Reading a nanobody interface against a LytTR family DNA-binding domain, one variant at a time

The target is a LytTR family DNA-binding domain-containing protein from Bacillaceae; the binder is a nanobody. Residues are numbered sequentially along each chain shown.

Target sequence: ATIPSMSGHRGATALKTKSLQKDDIFVERTGRSTTIVTTTGDIQTYQTLNELKGDLAEKDFIRSHRSFIINIHYIKNFSAYAKNSFIVSFEGTDKKAMMTKQQLEYFKKYYF
Starting binder sequence: EVQLVESGGGLVQAGGSLRLSCVASGITSSLEFAAWYRQPPGNERDWVATILRSRTFYADSVKGRFTVSRDNAKNTLYLQMNSLEPEDTATYYCWDLFDEIWGQGTLVTVSS

Structures and binding effects alike are computed, read from how a structure prediction model scores the interface, and none is measured.

1. Three mutations go into the starting binder together: Glu32Lys and Phe33Trp in CDR1, and Leu52Asn in CDR2. Choose one label for the variant: beneficial, detrimental or neutral.
Result: Beneficial, by prediction, and the variant becomes the incumbent. Glu32 has no steady target contact, while Lys32 packs against the target's Phe112. Phe33 touches target Lys108 and Phe112; Trp33 reaches Ile75, Lys76, Asn77, Phe78 and Phe112. Leu52 gives up its packing on target Ile75 and Phe78, and Asn52 instead hydrogen-bonds to the backbone of Ile72 and Ile75. A polar side chain probably suits that exposed backbone better than a greasy one, but the whole pose shifts and the three effects can't be separated.

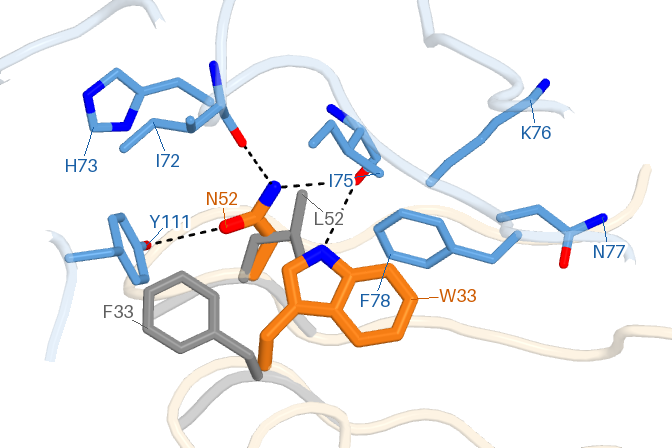
Phe33Trp and Leu52Asn, with target residues including Ile72, Ile75, Lys76 and Phe78 (old side chains gray, new ones orange, target residues blue). Throughout, dashed lines are the polar contacts of just the one model drawn; only those that persist from model to model count as bonds in the text.

2. Thr50 sits in CDR2, facing a target strand. Does Thr50Lys strengthen or weaken the complex with the target?
Result: Weakens it, and by a large margin in the model, so Thr50 stays. In the incumbent, Thr50 hydrogen-bonds to the backbone of the target's Lys76 and packs against that residue. With Lys50 the predicted pose is too uncertain to read any new contacts. A likely reason is that a long, positively charged side chain is badly placed beside the positive charge of target Lys76.

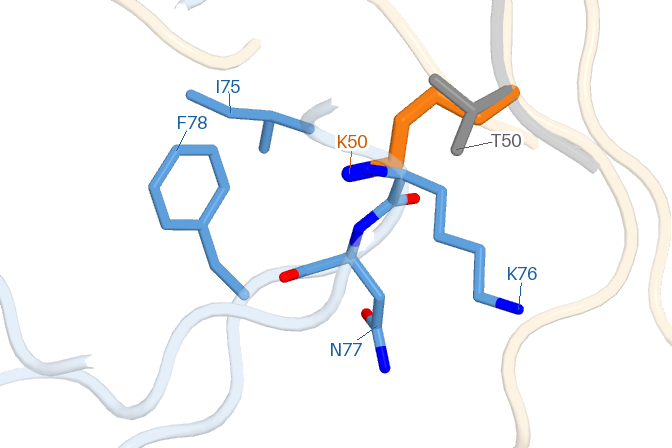
Thr50Lys, with target residues Ile75, Lys76, Asn77 and Phe78.

3. Two CDR2 mutations are paired: Arg55Asn and Phe57Val. Tag the variant with one of: better, worse, tie.
Result: Worse, the model predicts, and neither mutation is kept. Arg55 hydrogen-bonds to the backbone of target His73 and packs on His73 and Tyr74; Asn55 only grazes His73. Phe57 lies across target Tyr74, Lys76 and Glu91, whereas Val57 keeps Lys76 alone. Both replacements are smaller and cover less of the target, which may explain the drop, though the pair doesn't show which one matters more.

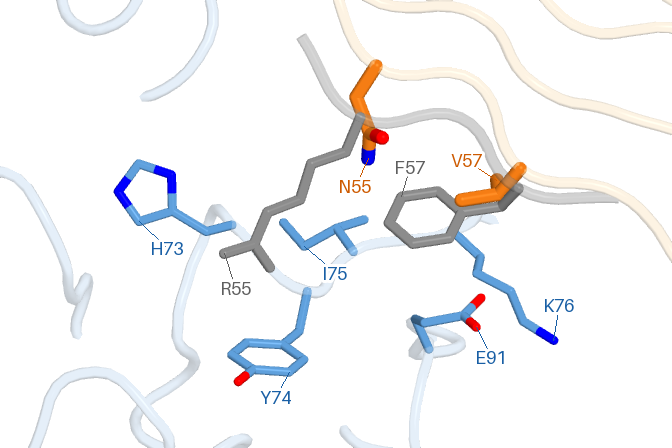
Phe57Val and Arg55Asn, with target residues His73, Tyr74, Ile75, Lys76 and Glu91.

4. Here three aromatic residues arrive at once: Phe57Trp in CDR2, with Leu97Phe and Phe98Tyr in CDR3. What's the effect on binding to the target?
Result: Negative, and strongly so in the prediction; the incumbent stands. Before the change, Phe57 covers target Tyr74, Lys76 and Glu91, Leu97 packs on Phe78, Leu104 and Phe107, and Phe98 packs on Lys108 and Phe112 while its backbone hydrogen-bonds to Lys108. The variant has no dependable pose, so its contacts can't be compared. Added bulk at 57 and 97 may not fit, but the blame can't be divided among the three.

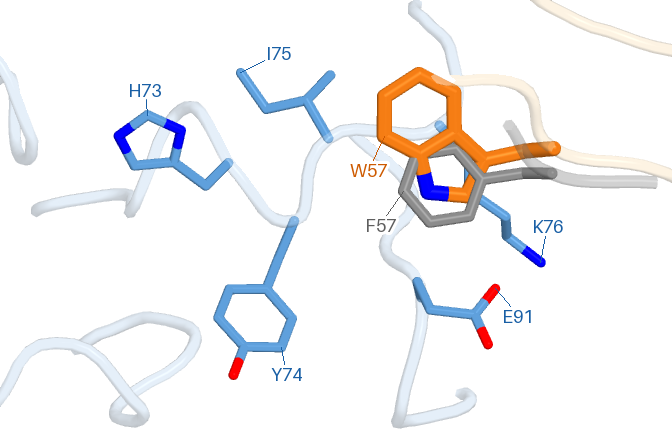
Phe57Trp, with target residues His73, Tyr74, Ile75, Lys76 and Glu91.

5. This variant combines Trp33Arg in CDR1, Asn52Tyr in CDR2 and Glu100Ile in CDR3. True or false: the binder no longer binds the target as well as the incumbent.
Result: True; it is predicted to bind far less well, and all three mutations are dropped. Trp33 spreads over target Ile75, Lys76, Asn77, Phe78 and Phe112, and Asn52 hydrogen-bonds to the backbone of Ile72 and Ile75. Glu100 forms salt bridges with target Lys101 and Lys108, despite the like charge of Glu105 nearby. No reliable pose replaces these contacts. Isoleucine carries no charge, so those salt bridges must go, which probably contributes to the loss.

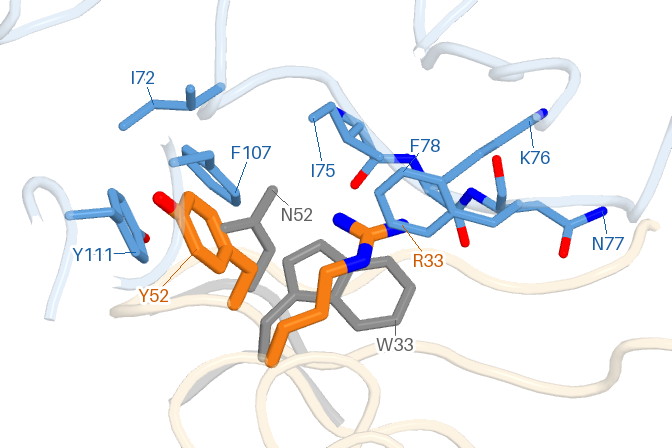
Trp33Arg and Asn52Tyr, with target residues including Ile72, Ile75, Phe78 and Phe107.

6. Two CDR2 positions change together: Asn52Lys and Phe57Ile. Choose one label: beneficial, detrimental or neutral.
Result: Neutral; the model ranks it about level with the incumbent, which is retained. Lys52 keeps a hydrogen bond to the backbone of target Ile75, loses the one to Ile72 and packs on Phe112. Ile57 holds on to target Lys76 and Glu91 but leaves Tyr74. Around them, Arg53 gains a hydrogen bond to the backbone of Tyr111 and Arg55 a salt bridge with Glu91, while Trp33 and Trp47 both let go of Asn77. The gains and losses seem roughly to cancel.

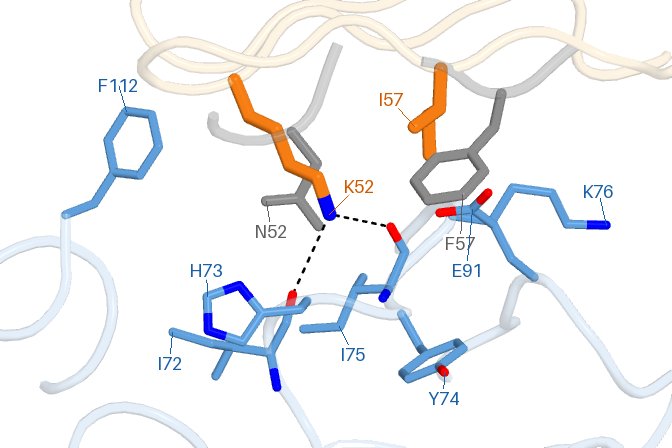
Asn52Lys and Phe57Ile, with target residues including Ile72, Ile75, Lys76, Glu91 and Phe112.

7. Asn52, in CDR2, is changed alone. Does Asn52Arg strengthen or weaken the complex with the target?
Result: Strengthens it, according to the prediction, and Arg52 is carried forward in the new incumbent. Asn52 hydrogen-bonds to the backbone of target Ile72 and Ile75; Arg52 keeps both, adds His73 and packs on Phe112. The longer side chain probably helps by reaching more of the target while staying polar. There is a cost nearby: Lys32 loses its packing on Phe112, and Trp33 trades Lys76 and Asn77 for Phe107.

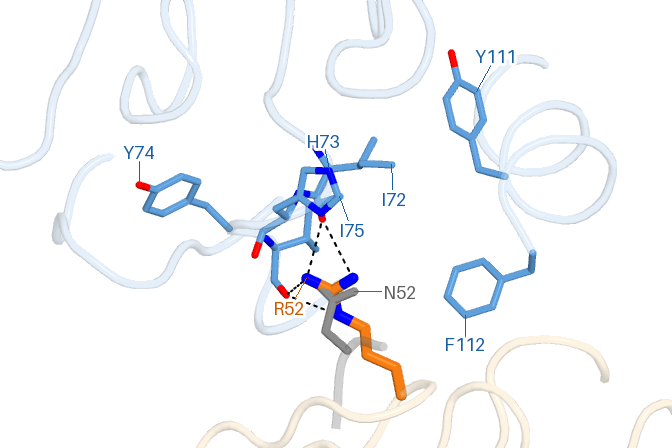
Asn52Arg, with target residues Ile72, His73, Tyr74, Ile75, Tyr111 and Phe112.

8. Arg52Phe and Arg55Lys in CDR2 are joined by Leu97Ser in CDR3. Tag the variant with one of: better, worse, tie.
Result: Worse, by a wide predicted margin; the incumbent is unchanged. It loses a setting in which Arg52 hydrogen-bonds to the backbone of target Ile72, His73 and Ile75, Arg55 does the same to His73, and Leu97 packs on Phe78, Leu104 and Lys108. The new pose is too unsure to interpret. Phenylalanine's side chain can't form hydrogen bonds like arginine's, and serine is small and polar where leucine is greasy; either could hurt.

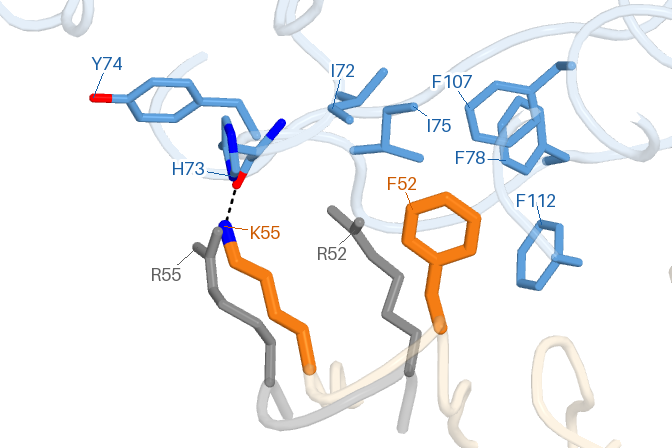
Arg52Phe and Arg55Lys, with target residues including Ile72, His73, Ile75 and Phe112.

9. One mutation falls in each of two loops: Arg53Pro in CDR2 and Leu97Val in CDR3. What's the effect on binding to the target?
Result: Negative, with a large predicted fall, so neither is adopted. Arg53 packs on the target's Phe112, but Pro53 has no steady contact, and neighboring Arg52 loses its own packing there. Leu97 touches target Phe78, Leu104 and Lys108 and hydrogen-bonds to Lys108 through its backbone; Val97 keeps only Phe78. Valine's smaller side chain may fill the site less well, yet the two changes remain entangled.

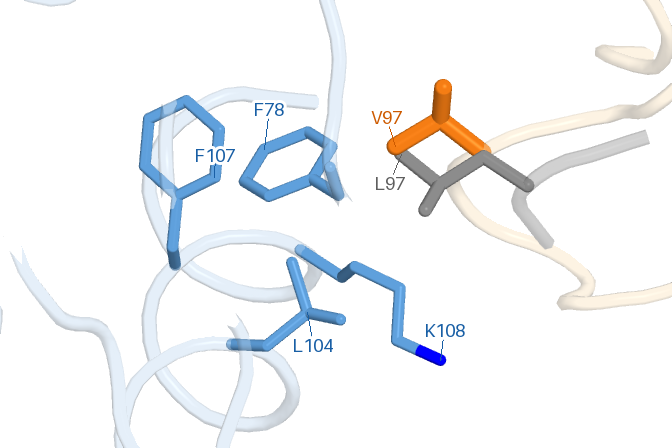
Leu97Val, with target residues Phe78, Leu104, Phe107 and Lys108.

10. Phe57, in CDR2, is cut back on its own. True or false: with Phe57Ala, the binder no longer binds the target as well as the incumbent.
Result: True; it is predicted to bind less well, and Phe57 remains. Phe57 packs on target Lys76 and Glu91, and Ala57 leaves only a trace of contact with either. Lys32 regains its packing on target Phe112, but that isn't enough to compensate. Since nothing else is mutated, the loss can be assigned to this position, most likely because alanine is too small to cover the surface.

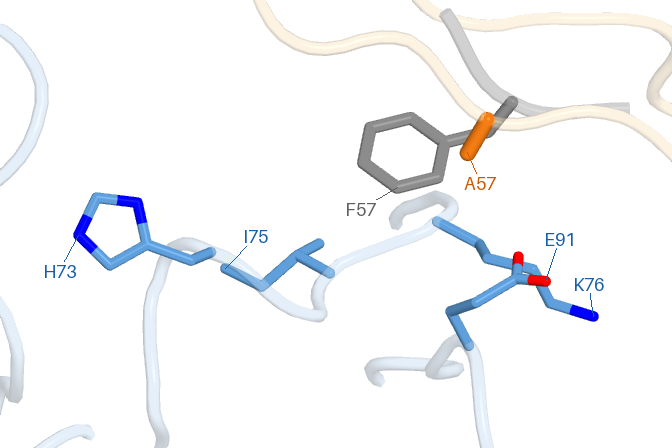
Phe57Ala, with target residues His73, Ile75, Lys76 and Glu91.

11. Three loops change together: Lys32Ile in CDR1, Arg53Trp in CDR2 and Leu97Met in CDR3. Choose one label: beneficial, detrimental or neutral.
Result: Detrimental, and heavily so in the model; the incumbent continues. Lys32 has only a faint contact with target Phe112 to lose. Arg53 packs on that same Phe112, and Leu97 rests on Phe78, Leu104 and Lys108, with a backbone hydrogen bond to Lys108. No firm pose emerges for the variant, so the contacts don't say which replacement does the damage.

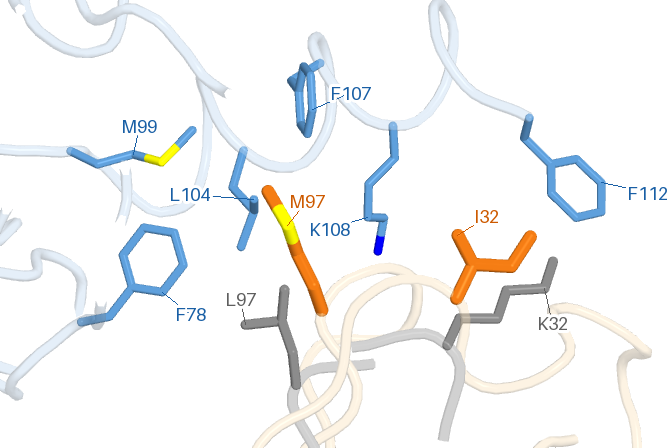
Leu97Met and Lys32Ile, with target residues including Phe78, Leu104, Lys108 and Phe112.

12. Arg53Asn and Phe57Pro in CDR2 are combined with Leu97Ala in CDR3. Does the variant strengthen or weaken the complex with the target?
Result: Weakens it, with a large predicted loss, and none of the three is kept. The incumbent has Arg53 on target Phe112, Phe57 on Lys76 and Glu91, and Leu97 on Phe78, Leu104 and Lys108. The variant's pose can't be trusted, so nothing can be said of its contacts. All three new side chains are smaller, and lost coverage is a plausible, unproven cause.

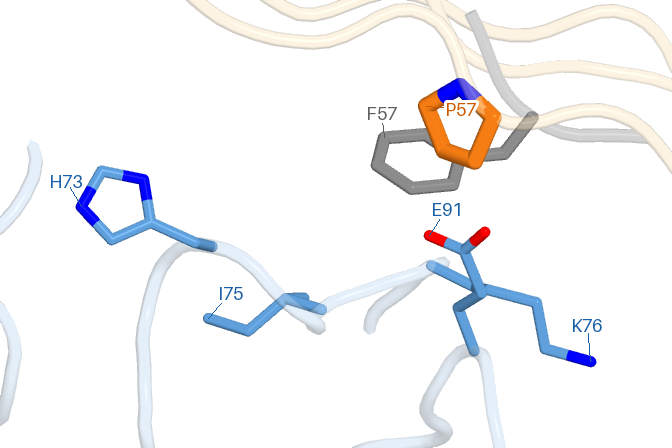
Phe57Pro, with target residues His73, Ile75, Lys76 and Glu91.

13. Two conservative CDR2 mutations are made together: Thr50Ser and Arg53Lys. Tag the variant with one of: better, worse, tie.
Result: Worse, on the model's reckoning, so Thr50 and Arg53 both stay. Ser50 keeps the hydrogen bond to the backbone of target Lys76. Lys53, by contrast, has no steady contact, where Arg53 packs on target Phe112. The visible loss is therefore at 53, even though the positive charge is preserved, but a contribution from Ser50 can't be excluded.

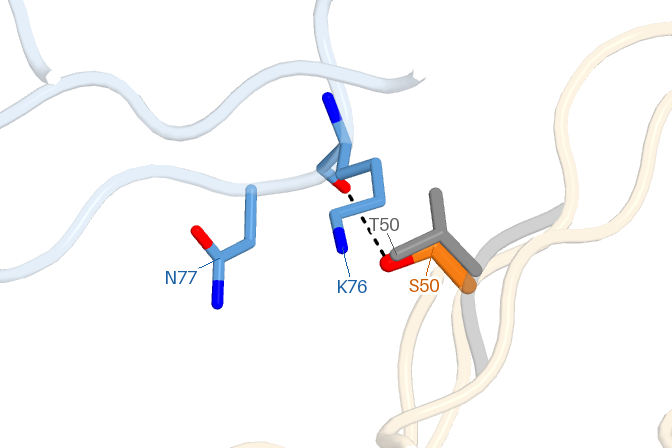
Thr50Ser, with target residues Lys76 and Asn77.

14. Arg55, in CDR2, is replaced alone. What's the effect of Arg55Ser on binding to the target?
Result: Neutral; the predicted binding is about the same, and the incumbent keeps Arg55. Arg55 hydrogen-bonds to the backbone of the target's His73, and Ser55 makes no lasting contact at all. Losing a hydrogen bond without a predicted penalty suggests that this one contributes little here.

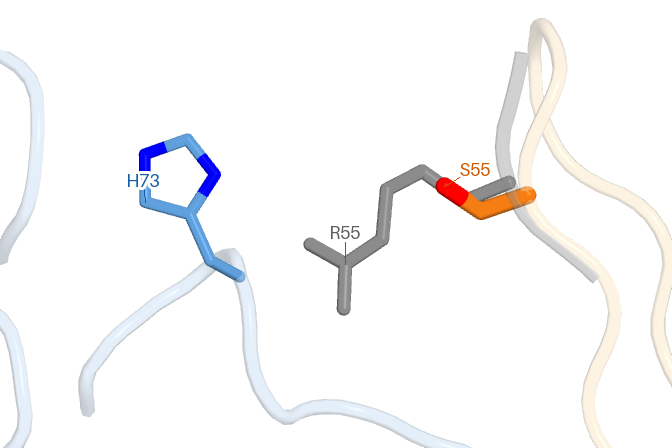
Arg55Ser, with the target residue His73.

15. Leu97, in CDR3, is mutated by itself. True or false: with Leu97Asp, the binder no longer binds the target as well as the incumbent.
Result: True; the model expects it to bind much less well, and Leu97 is kept. Leu97 packs on target Phe78, Leu104 and Lys108, and its backbone hydrogen-bonds to Lys108. The variant yields no pose worth reading. As the only change, Asp97 carries the blame: a charged side chain is probably a poor match for the greasy Phe78 and Leu104, even with Lys108 close by.

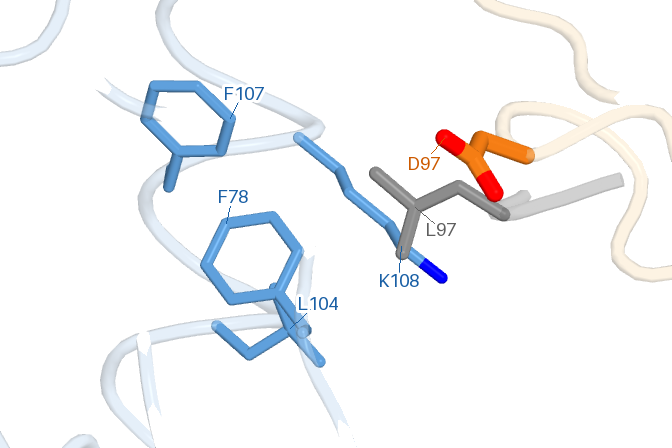
Leu97Asp, with target residues Phe78, Leu104, Phe107 and Lys108.

16. Arg52Phe in CDR2 is paired with Leu97Ile in CDR3. Choose one label: beneficial, detrimental or neutral.
Result: Detrimental, by a large predicted margin, and the incumbent holds. Phe52 packs on target Ile72 and Phe112 but has none of Arg52's hydrogen bonds to the backbone of Ile72, His73 and Ile75. Ile97 stays on target Phe78 and Leu104 but loses Lys108, including the backbone hydrogen bond. Arg55 gains packing on His73. The lost hydrogen bonds probably matter, though the share owed to each mutation is unknown.

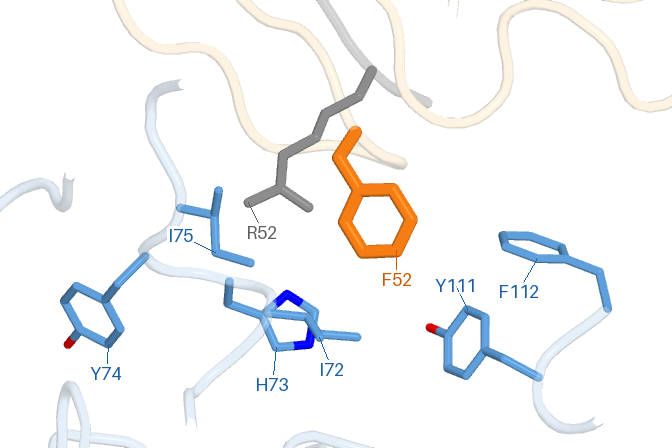
Arg52Phe, with target residues including Ile72, His73, Ile75 and Phe112.

17. Trp33Phe in CDR1 and Arg52Asn in CDR2 each restore a residue used earlier. Does the variant strengthen or weaken the complex with the target?
Result: Strengthens it, the model predicts, and both mutations enter the new incumbent. Phe33 keeps target Ile75, Phe78 and Phe112 and gives up Phe107. Asn52 retains the hydrogen bonds to the backbone of Ile72 and Ile75 but loses the one to His73 and the packing on Phe112. In return, Lys32 packs on Phe112, Thr50 on Lys76 and Arg55 on His73. These swaps don't clearly explain the gain; perhaps the smaller Phe33 lets its neighbors settle better.

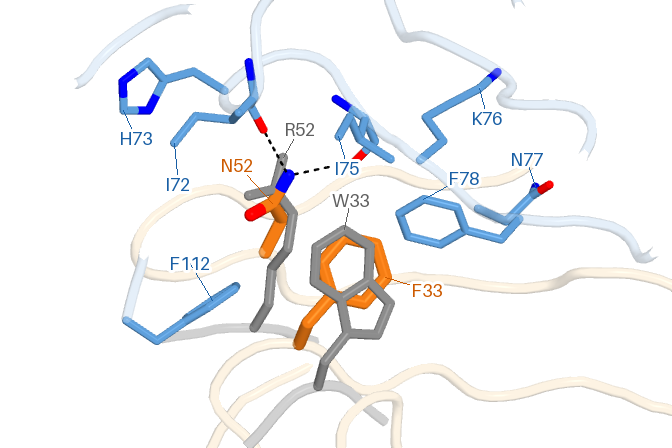
Trp33Phe and Arg52Asn, with target residues including Ile72, Ile75, Phe78 and Phe112.

This last variant is the overall best, predicted to be far better than the starting binder. It differs from the start by just two mutations, Glu32Lys and Leu52Asn.

Final binder sequence: EVQLVESGGGLVQAGGSLRLSCVASGITSSLKFAAWYRQPPGNERDWVATINRSRTFYADSVKGRFTVSRDNAKNTLYLQMNSLEPEDTATYYCWDLFDEIWGQGTLVTVSS

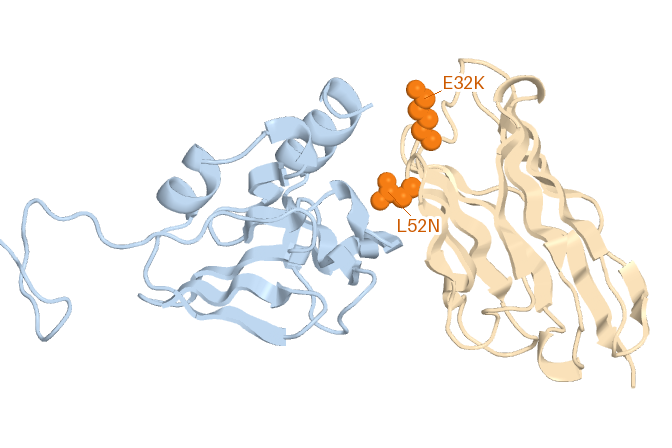
The whole final complex, target pale blue and binder pale orange, with the side chains that differ from the start as orange spheres.

What this target wants from a binder

The predictions favor a greasy CDR3 contact at 97. Leucine there meets target Phe78 and neighboring residues; aspartate alone is very damaging, and every other replacement tried sits in a variant that falls far behind. Keep Phe98 and Glu100 too, the latter for its salt bridges with target Lys101 and Lys108, though each was tested only in company.

In CDR2, position 52 favors a polar side chain that can hydrogen-bond to the target backbone at Ile72 and Ile75. Asparagine and arginine both serve, and the better choice may depend on residue 33. Phenylalanine and tyrosine appear only in badly weakened combinations. At 50, keep the small threonine and avoid lysine. At 57, favor a broad, greasy side chain: alanine alone is worse, while isoleucine appears in a tie. Arg53 looks worth keeping for target Phe112, but its replacements were never tested alone. Position 55 is more forgiving, since serine alone costs nothing noticeable.

In CDR1, an aromatic residue suits 33, with phenylalanine in the final design, and lysine at 32 goes with every improvement, though its own share is never isolated.